Binder edits against 30S ribosomal protein S6

The target is 30S ribosomal protein S6 from the Parcubacteria group.

Target sequence: MDFRRQCKILGENMVMITIVPNASSGHPDLAQNLKKKILEETGFAENQVKRYFSAVFPDGPLEGHCYVELQIEYDLSEEELLRRLKERRYEEIKL

Starting minibinder sequence: QEFDEGDDPAHFIIFDQNDNVVFEAEVLLTARGARIRFLRARDPRESLRELRRDIRRYLRLARQ

The predicted pose of the binder on its target:
């Protein structure tokens, strides 16, 4: 499993962005730090983040990783959004 | 409502756009689904719906 940088269009100018870093438990400061890291990587502003969460899984497919997801309202065309994210190694996923 | 000793649940924390906690929960993923224990919730009924959606999305992502 690579270090998962993924995104998914949610509709209505919303995109989900996820990262699975090497991480400890789901400490609130960790989630905020990873939000900041994602924003620095992607160029989105903090006020575009409408919701985010972190989770730490003790077992299962993501055992030993902290999962972080941001839901971002973007102001780009979908084509420009996906190009920006792909350049930054965020791969689009489909249902 | 408490998990058994020896269980090792996942820890979920959800934030709004102001970095305030919307809900915090422990989730034990089992073969049949998920057992959920809220630690805090602004609106428990709404939080349960959101958490179930997030878990389903997580499981889809984990399979890919």
């Amino acid at each position: 499993m690579d270090f998962r940088r993924q995104c998914k269009i949610l509709g209505e100018n919303m995109v989900m962005i996820t990262i699975v870093p090497n991480a400890s438990s789901g400490h609130p400061d960790l989630a905020q730090n990873l939000k900041k890291k994602i924003l620095e990587e992607t160029g989105f502003a903090e006020n575009q983040v409408k919701r985010y969460f972190s989770a730490v899984f003790p077992d299962g497919p993501l055992e030993g990783h902290c999962y972080v997801e941001l839901q971002i309202e973007y102001d780009l065309s979908e084509e420009e959004l996906l190009r920006r994210l792909k350049e930054r190694r965020y791969e689009e996923i489909k249902l | 409502q408490e998990f058994d000793e020896g269980d090792d649940p996942a820890h979920f924390i959800i934030f709004d756009q102001n970095d305030n906690v919307v809900f915090e929960a422990e989730v034990l993923l089992t073969a049949r689904g998920a057992r959920i224990r809220f630690l805090r919730a602004r609106d428990p009924r709404e939080s349960l719906r959101e958490l179930r959606r997030d878990i389903r999305r997580y499981l889809r992502l984990a399979r890919q």

Every structure and binding outcome here is computed, and none has been measured.

The first trial is I13L, in the binder's first strand. I13 rests against target P28 and forms a backbone hydrogen bond with target S54. According to the prediction, the I13L variant binds worse than the parent sequence (the best design so far, here the starting one). It has no reliable placement on the target. Isoleucine branches at its beta carbon and favors strands more than leucine does, so the edit may weaken the pairing between binder and target strands.

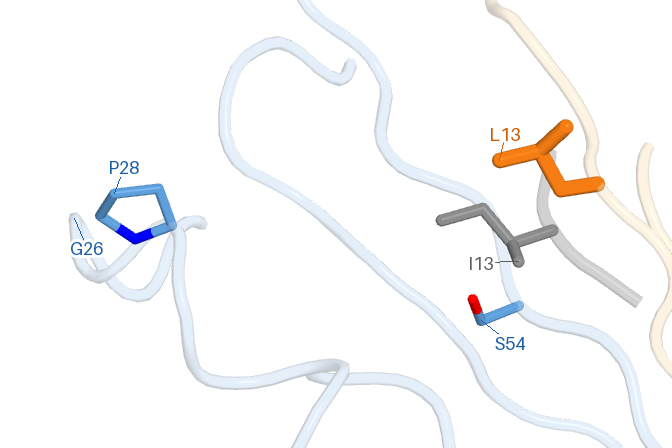
I13L near target G26, P28 and S54, with the old side chain gray, the new one orange and target residues blue. In every panel, a dashed line is a polar contact in that particular model; the text follows the consensus of the predictions, so the two can differ.

Next is P9E, at a loop proline that only grazes target P58. Predicted binding is about equivalent to the parent's. The glutamate lands near the like-charged target D59, while binder D8 moves from target P58 to G60 and P61. A loop may have enough freedom to absorb an awkward charge. The parent stays.

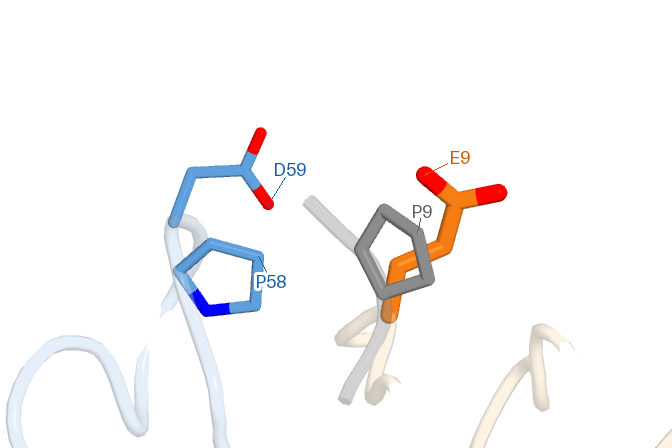
P9E beside target P58 and D59.

A10I and Q64E come together. Strand residue A10 touches target F57, and the terminal Q64 makes a backbone hydrogen bond to target R4. Modelled binding holds roughly steady, and neither edit is kept. I10 still meets F57, while E64 finds no lasting partner. Both positions may be permissive, though a gain and a loss could also be cancelling.

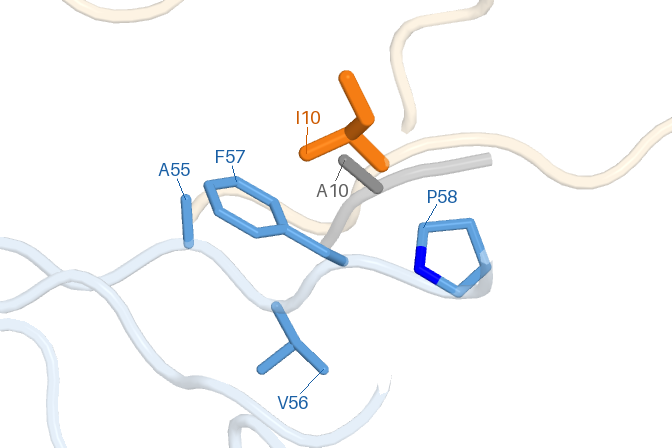
A10I with target A55, V56, F57 and P58.

F15V changes a first-strand residue that lies against target P28, A31 and Y52 and pairs with the Y52 backbone. Carrying F15V, the computed complex appears less stable than the parent's, and its arrangement is uncertain. Valine suits a strand well, so the likelier problem is that it is too short to cover the surface the ring covered.

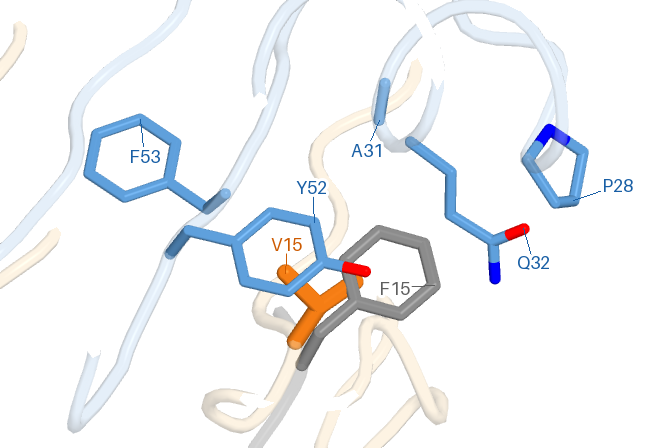
F15V, overlaid on the earlier design's pose, with target P28, A31, Q32, Y52 and F53.

The following trial combines F15G, at that same ring, with R60K, at a helix residue that brushes target L95. The variant is predicted to bind worse than the parent, and no dependable complex emerges. Glycine removes the side chain and loosens the strand, which makes it the natural suspect given F15V, but R60K is not tested separately.

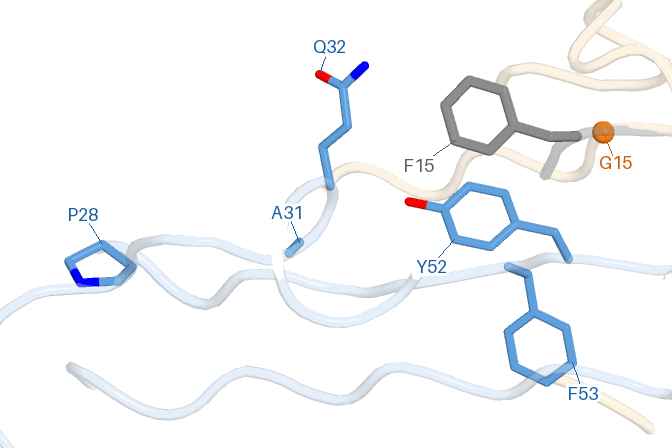
F15G with target P28, A31, Q32, Y52 and F53.

A62K sits near the end of the binder helix, where alanine contacts target P61. Against the parent, expected binding is about the same. The lysine leans on target L62 instead, probably through the nonpolar part of its side chain. That looks like an even trade, and the parent is retained.

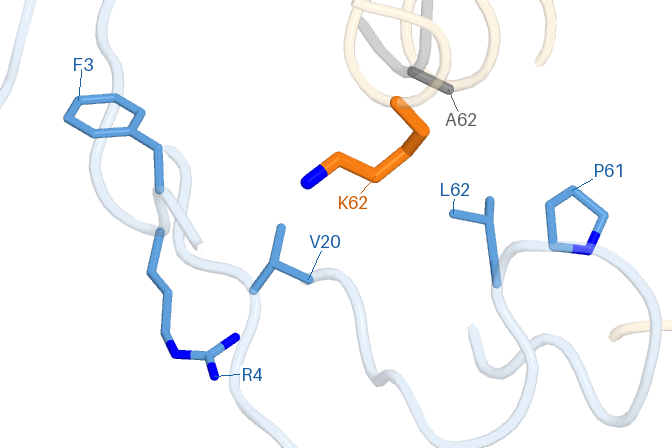
A62K among target F3, R4, V20, P61 and L62.

D19L alters the loop after the first strand. D19 forms a salt bridge with target K35, and both touches and hydrogen-bonds to target Y52. Predicted binding deteriorates versus the parent, leaving the binder's position in doubt. Leucine can make neither polar interaction, and it may also suit the loop's shape less well.

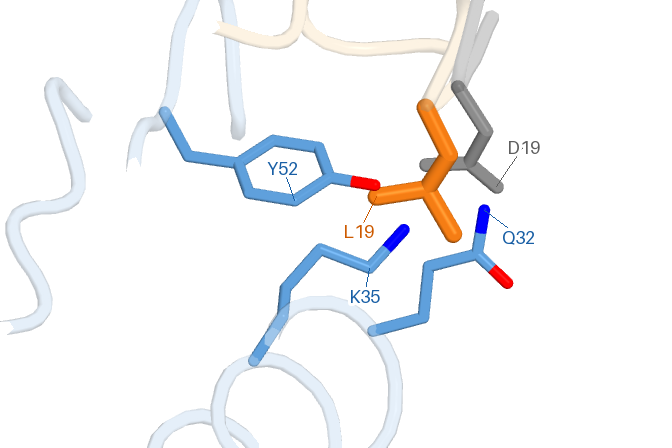
D19L, overlaid on the earlier design's pose, with target Q32, K35 and Y52.

F15L and Y58D are then tried as a pair. F15 covers target P28, A31 and Y52, while Y58 in the helix lies against target F57, L62 and Y67. With these edits the modelled complex appears less stable than the parent's, and has no trustworthy geometry. Two aromatic rings go at once, one replaced by a charge facing a largely nonpolar patch. Either change could be responsible.

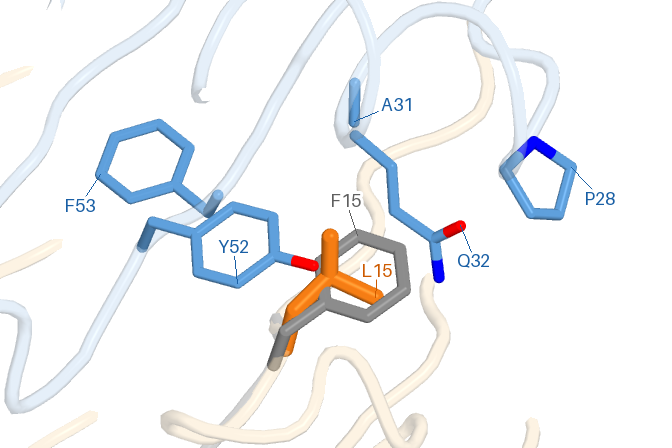
F15L, overlaid on the earlier design's pose, with target P28, A31, Q32, Y52 and F53.

D19N returns to the aspartate that engages target K35 and Y52. By the prediction, this variant binds much as the parent does, and it is not adopted. The binder does shift, though. N19 now touches target P28, and the strand pairing slides along: binder I13 bonds to target V56, and binder F15 to target S54. Read with D19L, this suggests that a small polar residue is acceptable here, while the charge may help select one strand alignment.

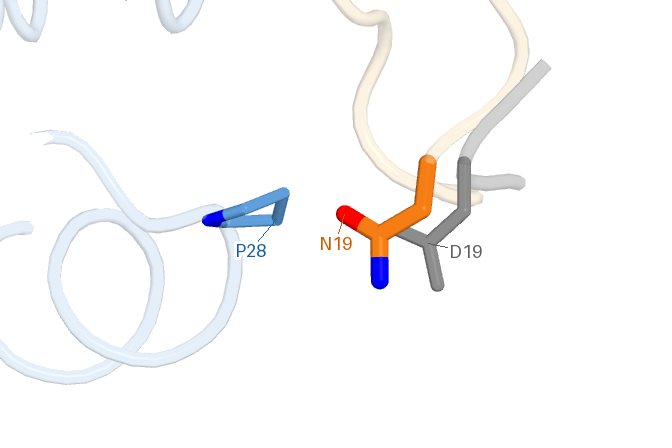
D19N and target P28, with the old binder overlaid on the new pose.

F12H and L29M arrive together. First-strand F12 lies across target F53, A55 and F57, and second-strand L29 also meets F57. Computed binding is weaker than the parent's, with no convincing docked structure. A polar histidine may be a poor fit for this hydrophobic patch, but the methionine could contribute too.

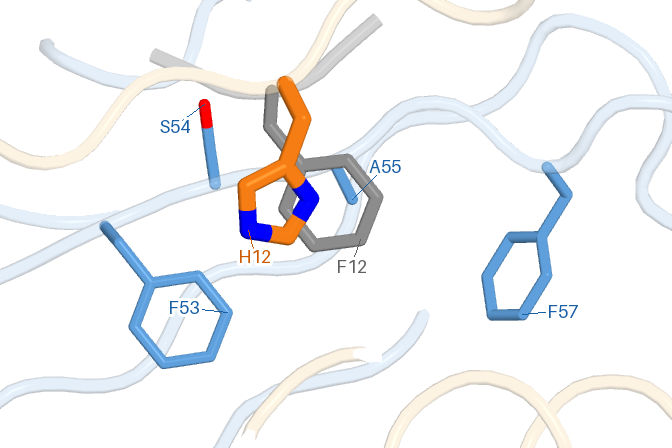
F12H with target F53, S54, A55 and F57.

I14H changes the first-strand residue that contacts target R51 and F53. Predicted binding improves greatly over the parent, and this variant becomes the new parent. H14 keeps the F53 contact but leaves R51. Binder V22 now meets R51, binder Q17 gains a backbone hydrogen bond with target K50, and binder D54 loses its salt bridge to R51. A flat, polar ring may fit between an aromatic and a charged neighbor better than isoleucine, letting the strand pairing extend. The contacts alone do not explain the size of the gain.

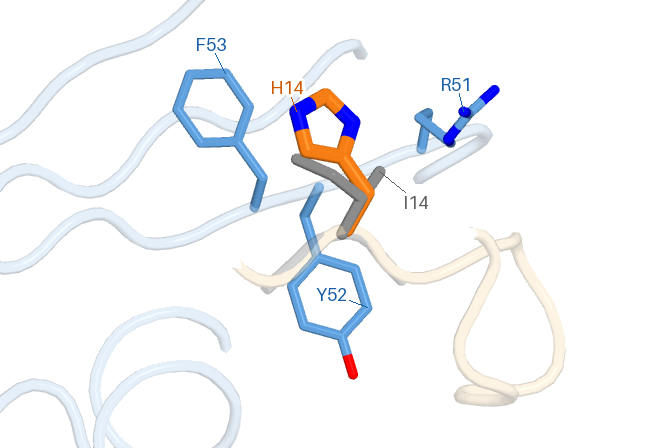
I14H with target R51, Y52 and F53.

On this background comes R57L. The helix arginine touches target M16 and L95 and forms a salt bridge with target E69. Carrying R57L, the predicted complex appears less stable than the parent's. Leucine retains only the M16 contact. Arginine probably suits the site because its long stem covers nonpolar surface while its charged tip reaches the glutamate.

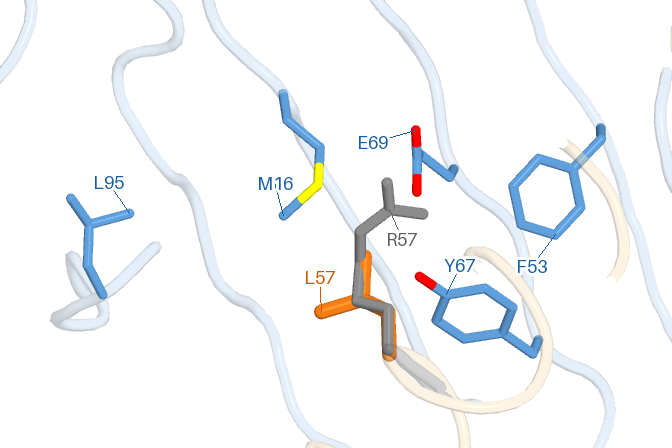
R57L with target M16, F53, Y67, E69 and L95.

F23Q is paired with Q64E. Second-strand F23 skims target R51, and in the current parent Q64 has no consistent target contact. The variant is predicted to bind worse than the parent. E64 gains a salt bridge with target R4, but Q23 makes no regular contact, and the Q17 backbone bond to target K50 and the V22 contact with target R51 both disappear. F23 may support that part of the binder, although this pair cannot establish it. A new salt bridge evidently does not guarantee a better prediction.

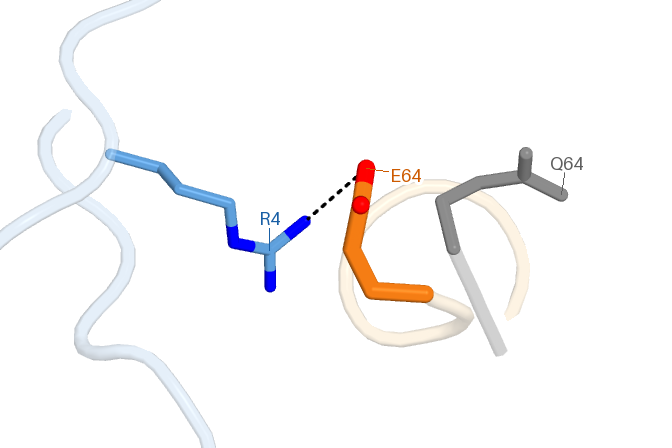
Q64E beside target R4.

D8N and L61K are next. Loop residue D8 touches target P58 and sits near the like-charged target D59, while L61 in the helix rests on target Y67, I93 and L95. Relative to the parent, expected binding is stronger, and both edits are carried forward. N8 keeps the P58 contact without the charge repulsion. K61 makes only glancing contact with target Q6, Y67, I93 and L95. Removing the repulsion may help, as may a lysine at a partly exposed edge, but the credit cannot be divided.

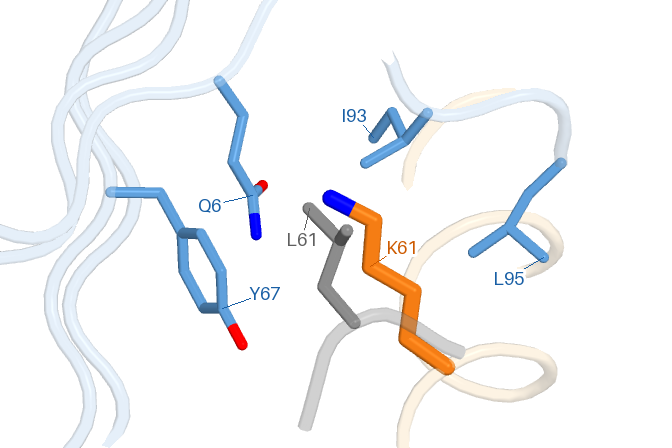
L61K with target Q6, Y67, I93 and L95.

I13L is tried again, together with the reversion K61L. In this parent I13 pairs with the target S54 backbone, and K61 lightly touches target Q6, Y67, I93 and L95. Modelled binding falls below the parent's. L13 keeps the backbone bond and reaches target P28, while L61 contacts target Y67 and I93 and makes a backbone hydrogen bond to target R4. These added contacts do not explain the decline. Since I13L alone was unfavorable earlier, this result does not prove that lysine is preferred at 61.

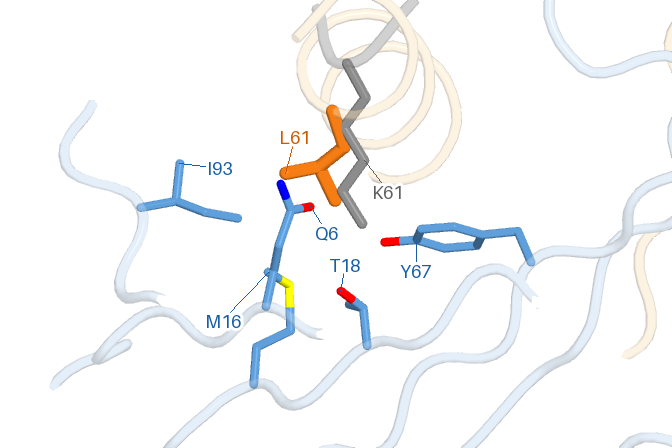
K61L with target Q6, M16, T18, Y67 and I93, the old binder overlaid on the new pose.

F15L is now tested alone. In the parent, F15 contacts target A31 and Y52 and pairs with the Y52 backbone. Carrying F15L, the computed complex appears far less stable. Leucine keeps both interactions with Y52 but loses A31, and binder V22 loses target R51. As with valine and glycine, the likely problem is the loss of a broad ring that spans from the target's strand to its helix.

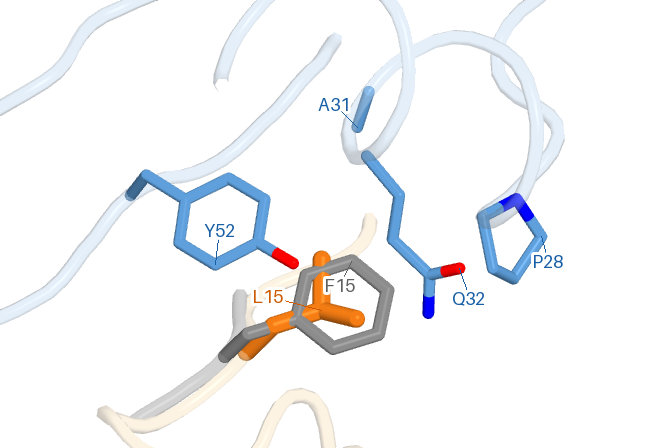
F15L with target P28, A31, Q32 and Y52.

The best design overall carries D8N, I14H and L61K. It is predicted to bind far better than the start, with a confidently modelled interface.

Final sequence: QEFDEGDNPAHFIHFDQNDNVVFEAEVLLTARGARIRFLRARDPRESLRELRRDIRRYLRKARQ

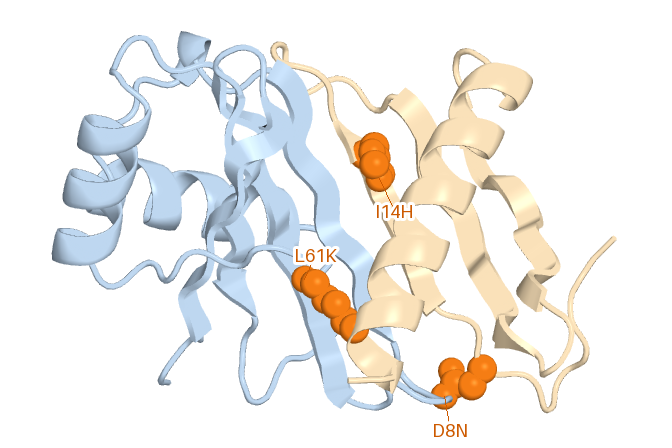
The whole final complex, with the target pale blue, the binder pale orange and side chains that differ from the start as orange spheres.

The predictions favor a binder that lays a strand alongside the target's, with the backbones of binder H11, I13 and F15 bonded to target V56, S54 and Y52. Along that strand they favor beta-branched isoleucine at 13, histidine at 14 against target F53, and phenylalanine at 15 against target A31 and Y52. Binder F12 and Y58 supply aromatic cover around target F57 and seem worth keeping, as does F23, though each was changed only alongside another edit.

Around this core, the models favor arginine at binder 57 for target M16 and E69, and a small polar residue at 19, where aspartate reaches target K35 and Y52. Binder E50 also pairs with target R51, but is untested. N8 and K61 are favored as a pair, while binder positions 9, 10, 62 and 64 look more forgiving. The changes to avoid, by these predictions, are shrinking F15, putting leucine at 13, and replacing the polar side chains at 19 or 57 with a purely hydrophobic one.